A binder for this site on CspA, a cold shock-like protein from Anaplasmataceae, faces a mixed surface. Aromatic rings lie exposed on β-strands among charged and polar groups, so covering the rings also means accommodating neighbours that would otherwise bond with water.

Target sequence: MSQLVDGKAFYTGHVKWFSVEKGYGFICKDSSEGSKGSAMGHGEKDVFVHITSLQRSRIDNLREGQKVRYQLDENNGKVSAVNLEVLSE

Starting design, a helical minibinder of 65 residues: SMSARERAGWASIADNIRDRLAGKRRVLSRAELRRLARRNLANYAEEMPGLTRGDFEAFVERIVQ

Backbone model:
Amino acid sequence: MSQLVDGKAFYTGHVKWFSVEKGYGFICKDSSEGSKGSAMGHGEKDVFVHITSLQRSRIDNLREGQKVRYQLDENNGKVSAVNLEVLSE
Amino acid sequence: SMSARERAGWASIADNIRDRLAGKRRVLSRAELRRLARRNLANYAEEMPGLTRGDFEAFVERIVQ
Repeated sequence: MSQLVDGKAFYTGHVKWFSVEKGYGFICKDSSEGSKGSAMGHGEKDVFVHITSLQRSRIDNLREGQKVRYQLDENNGKVSAVNLEVLSE
Repeated sequence: SMSARERAGWASIADNIRDRLAGKRRVLSRAELRRLARRNLANYAEEMPGLTRGDFEAFVERIVQ
């Protein structure tokens, strides 16, 4: 079960890739402890992340393989990573 | 042109949308499902320039399929 902050769960993953030029990338989600068969992550193996989420989190770039902590934002059928923190290079 | 990693990313988005819509596939017409798929996919595409109309429609069909 993910730890909650502000009523939202936190997840961990590693950066699959990110492009400042394209303005987006993906995080490969780690397995959730409280999610049998990845119920929280059903269909969410790769998590979309937009450059504005980096900017709001005061991150300039994400590099392949970096471990990150993040929350999921769901708005208008779009699920994306927000409130990012780089945990290790 | 879209790189292989970009295409894989969009395919993942499409698959995630398809999974979220799985419950509605039994009750919506194909036309209704396609409209919903377009709306969901468009929300990502508006923040990600460079997706051609052809590729967009191919991913919509992937969602509906």

All structures and binding outcomes here are computed, and none is measured. Each step modifies the best design so far, called the reference.

## Step 1: W10F/E47D

In our computational screen, W10F/E47D is predicted to strengthen binding. In binder helix 1, Trp10 hydrogen-bonds to target Tyr24, whereas Phe10 only grazes target Phe26. In helix 2, the shorter Asp47 keeps the glutamate's contacts with target His50 and Lys78 and adds packing against target Phe48. Either change could be responsible, and both carry forward.

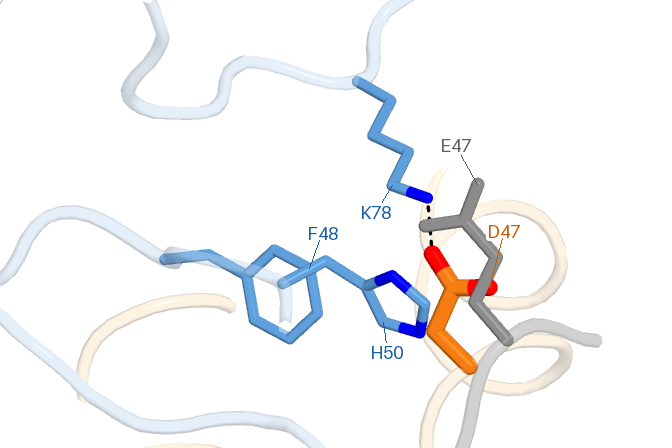
E47D beside target Phe48, His50 and Lys78, with the old side chain gray, the new one orange and target residues blue. In every panel, a dashed line is a polar contact in that particular model; a bond that most other predictions lack is treated as absent in the text.

## Step 2: E6F/N40S/N43Y

Mutant E6F/N40S/N43Y shows sharply diminished predicted binding and is dropped. Replacing Glu6 in binder helix 1 removes a salt bridge to target Lys22 and a hydrogen bond to target Tyr24, a plausible cost. In helix 2, Tyr43 loses Asn43's backbone hydrogen bond to target Lys78, while position 40 stays peripheral.

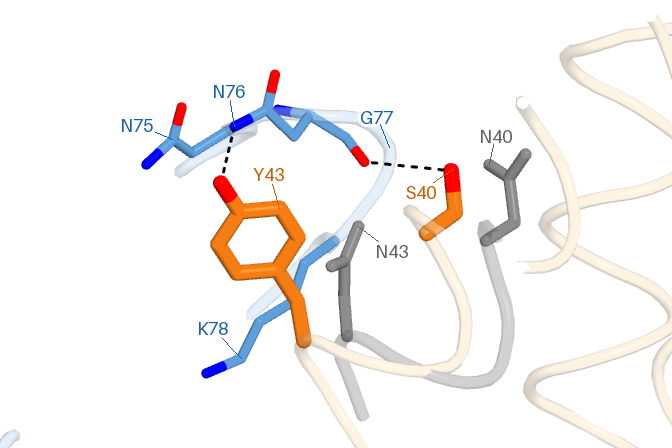
N43Y and N40S near target Asn76, Gly77 and Lys78.

## Step 3: N16Q/D47G

With N16Q/D47G, modelled binding holds about steady, and the reference stays. Gln16 in binder helix 1 keeps the asparagine's hydrogen bond to the backbone of target Asp46. Gly47 gives up all of the aspartate's steady contacts, suggesting that they are dispensable unless the glutamine compensates.

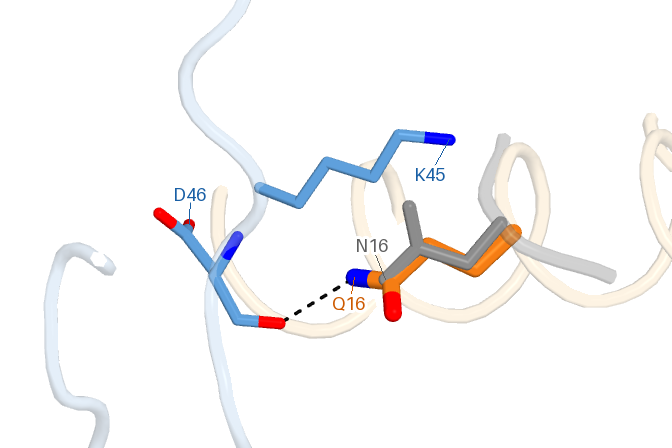
N16Q beside target Lys45 and Asp46.

## Step 4: E6D/R20E

The binder bearing E6D/R20E is predicted to underperform the reference and is set aside. Binder Asp6 retains the glutamate's polar bonds but no longer reaches target Trp17. Farther along helix 1, Glu20 loses Arg20's hydrogen bond to the backbone of target Gly77. Either loss may matter.

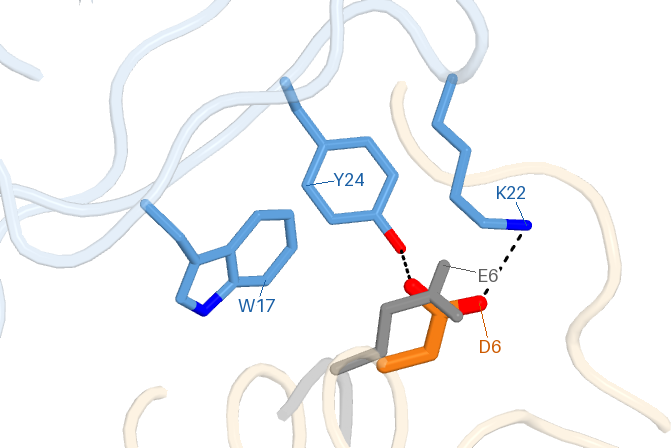
E6D with target Trp17, Lys22 and Tyr24.

## Step 5: R5Y/Y44W

The computed grip of the R5Y/Y44W variant loosens greatly, so the reference stands. Tyr5 in binder helix 1 still rests against target Trp17 and adds a backbone hydrogen bond. Trp44 in helix 2 still covers target Phe48 and Lys78 but loses the tyrosine's bond to the backbone of target Val79, perhaps the costlier change.

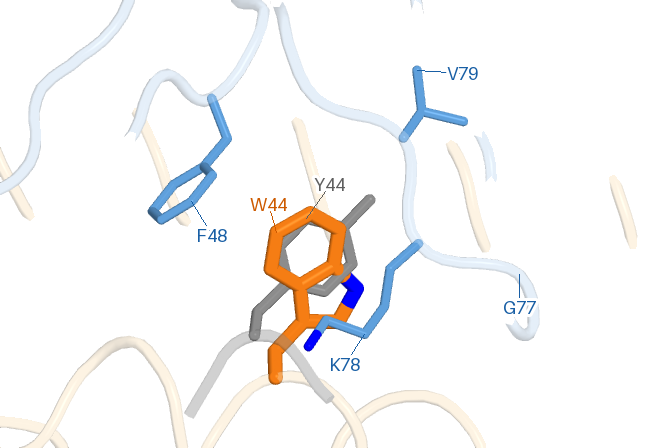
Y44W among target Phe48, Lys78 and Val79.

## Step 6: I13L/N40R

The screen predicts stronger binding for I13L/N40R, which becomes the reference. Leu13 in binder helix 1 sits against target Phe26, as isoleucine does. The longer Arg40 turns a glancing contact with target Gly77 into packing, while binder Arg20 trades its bond to Gly77 for a salt bridge with target Glu74. This rearrangement may help, though neither change is tested alone.

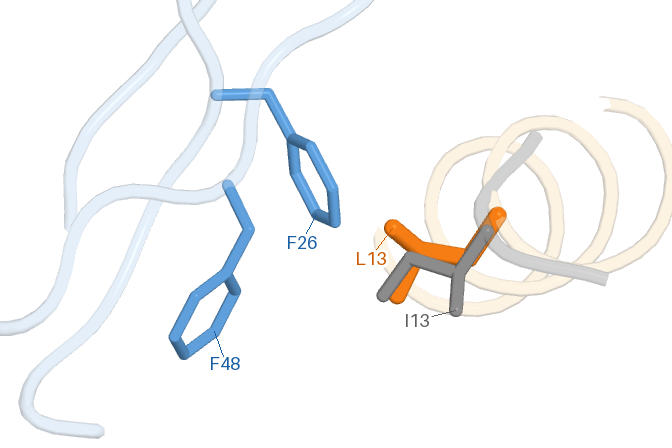
I13L next to target Phe26 and Phe48.

## Step 7: G9Y/N16H

Mutant G9Y/N16H has greatly diminished predicted binding and is discarded. It cannot be placed reliably on the target, so its contacts are unknown. Gly9 in binder helix 1 lies just within reach of target Phe26 and may leave no room for a ring. Histidine could also disturb binder Asn16's bond to target Asp46.

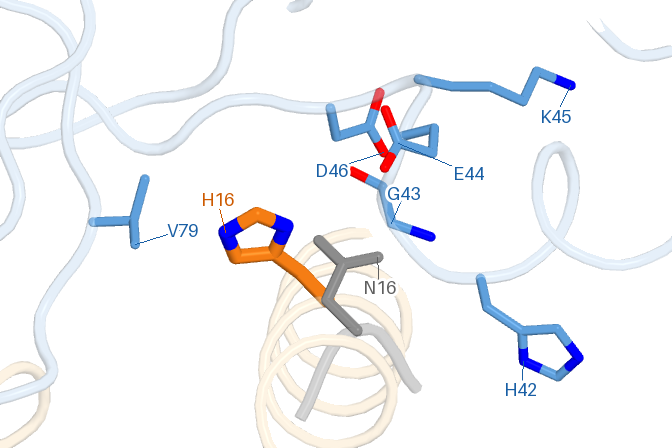
N16H near target Glu44, Lys45 and Asp46.

## Step 8: D47W/M48I

With D47W/M48I, modelled binding weakens, and neither change is kept. Binder Trp47 replaces the salt bridge to target Lys78 with bulky packing. In the adjoining binder loop, Met48 spans target Tyr24, Phe26 and Phe48, but the shorter, branched isoleucine misses Phe26, probably covering the rings less well.

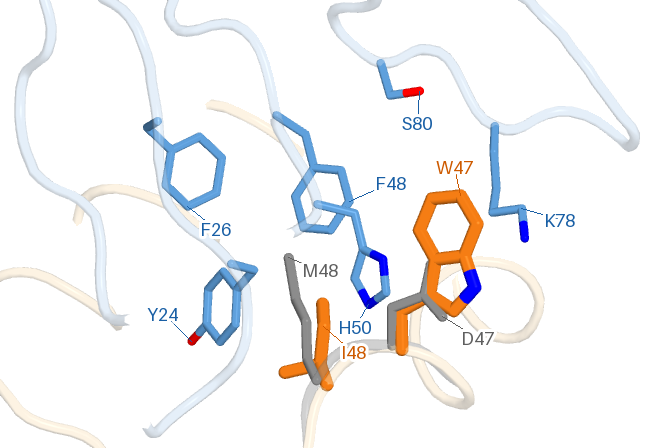
D47W and M48I with target Tyr24, Phe26, Phe48, His50 and Lys78.

## Step 9: L13F/N16K/R40H

The binder bearing L13F/N16K/R40H falls far below the reference in the predictions and is dropped. The replaced residues contact target Phe26, Asp46 and Gly77, respectively. No dependable bound arrangement emerges, so contacts cannot identify the cause.

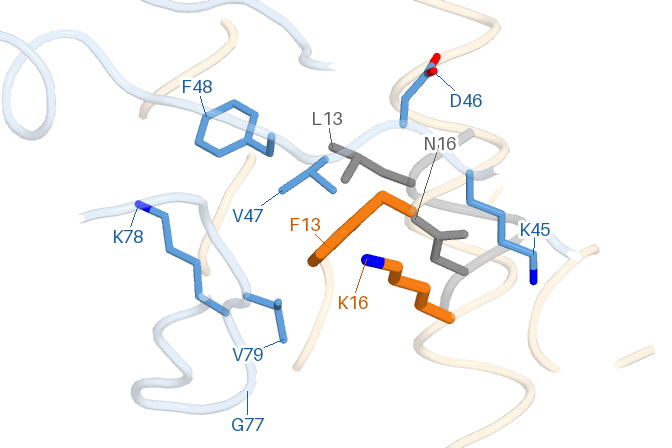
N16K and L13F near target Asp46, Phe48 and Val79.

## Step 10: R20L/M48F

The predicted grip of the R20L/M48F variant loosens, leaving the reference in place. Binder Phe48 meets the same target rings as methionine. Binder Leu20 loses the salt bridge to target Glu74, a possible cause, although binder Arg40 takes over that partner and binder Asp47 gains a hydrogen bond to target His50.

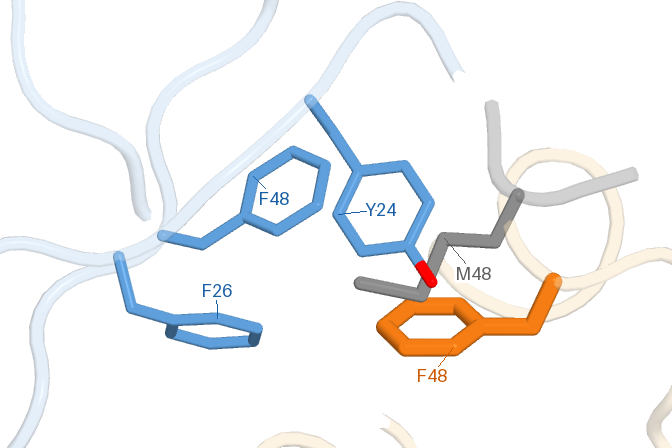
M48F against target Tyr24, Phe26 and Phe48.

## Step 11: L13I/D47Y

In the screen, L13I/D47Y is predicted to weaken binding greatly and is not kept. Binder Ile13 touches target Phe48 as well as Phe26, while binder Tyr47 loses both packing with target Phe48 and the salt bridge to target Lys78. Since glycine is tolerated at 47 in step 3, bulk seems a likelier problem than lost charge.

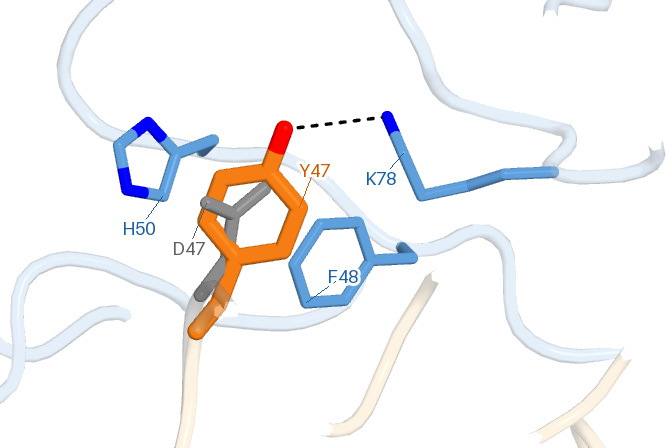
D47Y beside target Phe48, His50 and Lys78.

## Step 12: M48P/P49E/D55E

Mutant M48P/P49E/D55E shows severely diminished computed binding, lacks a reliable placement and is discarded. Shifting the proline may reshape the binder loop that covers the target's rings. In the reference, binder Pro49 only brushes target Lys22, and Asp55 in helix 3 makes no lasting target contact.

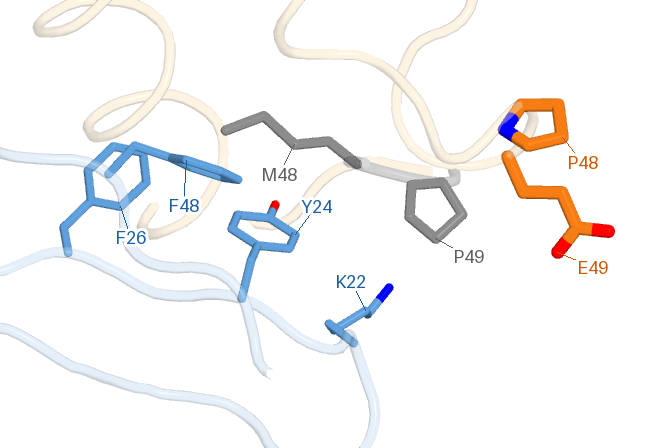
M48P and P49E laid onto the earlier design's pose, with target Lys22, Tyr24, Phe26 and Phe48.

## Step 13: E6Y/M48F

With E6Y/M48F, predicted binding weakens drastically, and the reference stays. No trustworthy complex is found. Binder Phe48 fits against the target rings in step 10, so suspicion falls on losing binder Glu6, whose salt bridge to target Lys22 tyrosine cannot reproduce.

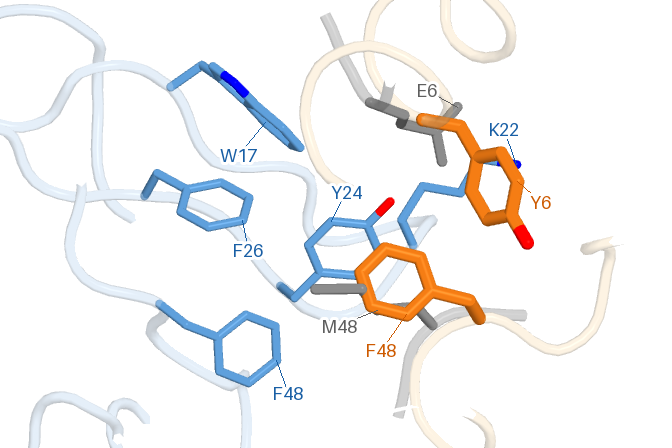
E6Y and M48F with target Trp17, Lys22, Tyr24, Phe26 and Phe48.

## Step 14: Y44Q/D47I

The binder bearing Y44Q/D47I is predicted to trail the reference by far and is dropped. Binder Gln44 keeps the bond to target Val79 but loses packing with target Phe48, and binder Ile47 cannot form a salt bridge to target Lys78. Together with step 5, this suggests that Tyr44 serves through both ring and hydroxyl.

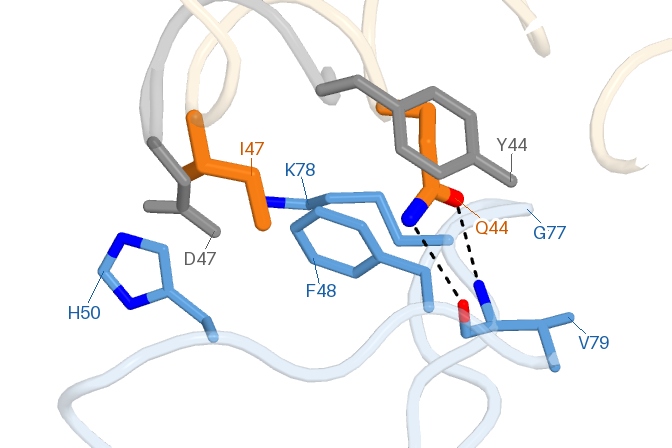
D47I and Y44Q among target Phe48, His50, Lys78 and Val79.

## Step 15: E6Y/P49W

The modelled grip of the E6Y/P49W variant loosens sharply, and neither change is retained. Its position on the target is unresolved. Losing binder Glu6's polar bonds is again a plausible cause, though replacing the loop proline near target Lys22 may contribute.

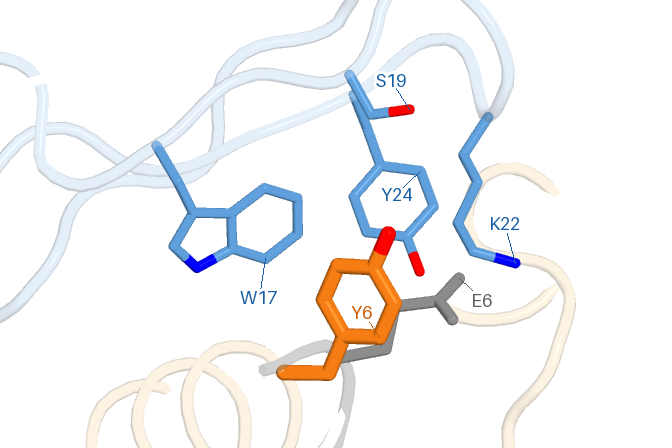
E6Y near target Trp17, Ser19, Lys22 and Tyr24.

## Step 16: E46K/M48F/F59N

The screen predicts stronger binding for E46K/M48F/F59N, and all three changes carry forward. Binder Phe48 covers target Tyr24, Phe26 and Phe48, as methionine does. Binder positions 46 in helix 2 and 59 in helix 3 have no persistent target contact before or after. The contacts do not explain the gain, and M48F also appears in variants that fare worse.

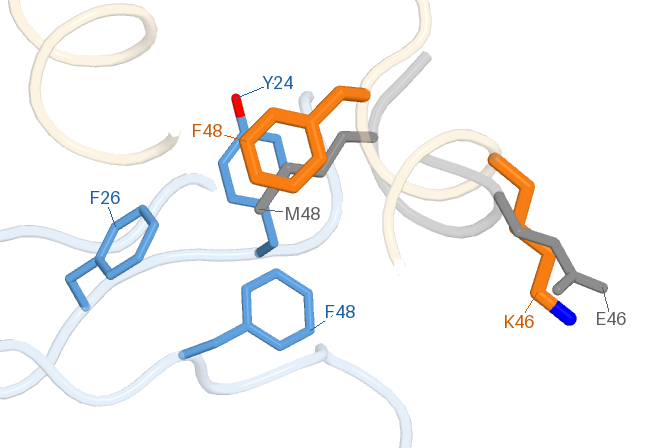
M48F and E46K with target Tyr24, Phe26 and Phe48.

## Step 17: E6Y/L13F/N16M

Mutant E6Y/L13F/N16M has much diminished predicted binding and is discarded. No convincing placement emerges. It removes the binder side chains that bond to target Lys22, Tyr24 and Asp46 and enlarges the one facing target Phe26 and Phe48, any of which might unseat helix 1.

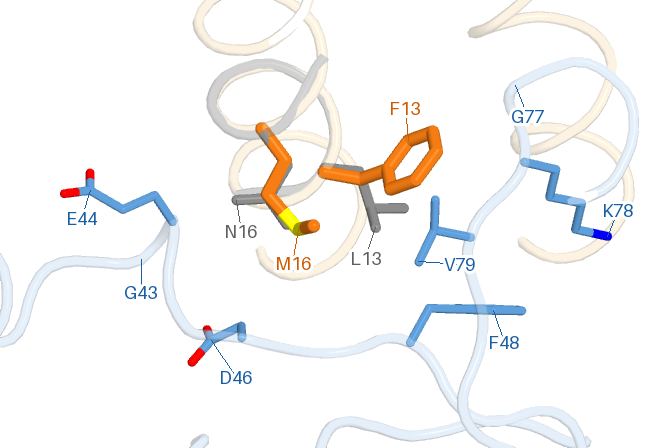
N16M and L13F laid onto the earlier design's pose, with target Glu44, Asp46 and Phe48.

## What this target wants

The best design comes from step 16. It carries W10F/I13L/N40R/E46K/E47D/M48F/F59N and is predicted to bind far better than the start, with a confidently modelled interface.

Final sequence: SMSARERAGFASLADNIRDRLAGKRRVLSRAELRRLARRRLANYAKDFPGLTRGDFEANVERIVQ

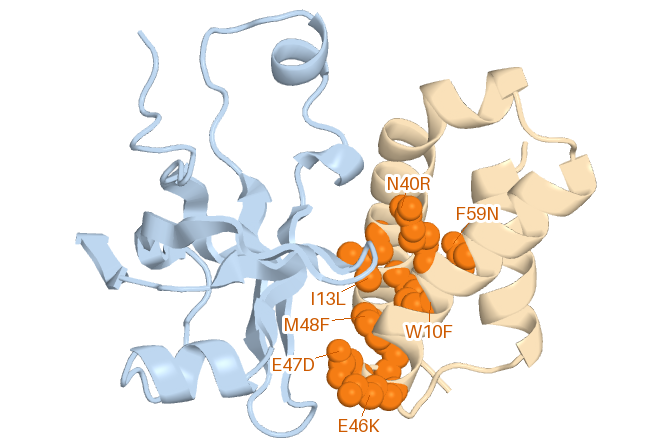
The final complex, with the target pale blue, the binder pale orange and side chains that differ from the start as orange spheres.

The predictions favor nonpolar cover for the target's rings, edged by polar bonds. On the binder, that means an aliphatic residue such as Leu13, phenylalanine or methionine at 48, and Tyr44 for both packing and a bond to the target backbone. Binder Glu6 has the charge to pair with target Lys22 and the length to reach target Trp17. The favored binder rim has amides at 16 and 43, arginines at 20 and 40, and a small residue such as aspartate at 47.

They disfavor aromatics at binder positions 6, 9 and 13, bulky hydrophobic residues at 47, proline at 48 and replacement of Tyr44. Because every step combines changes, each of these preferences remains an inference.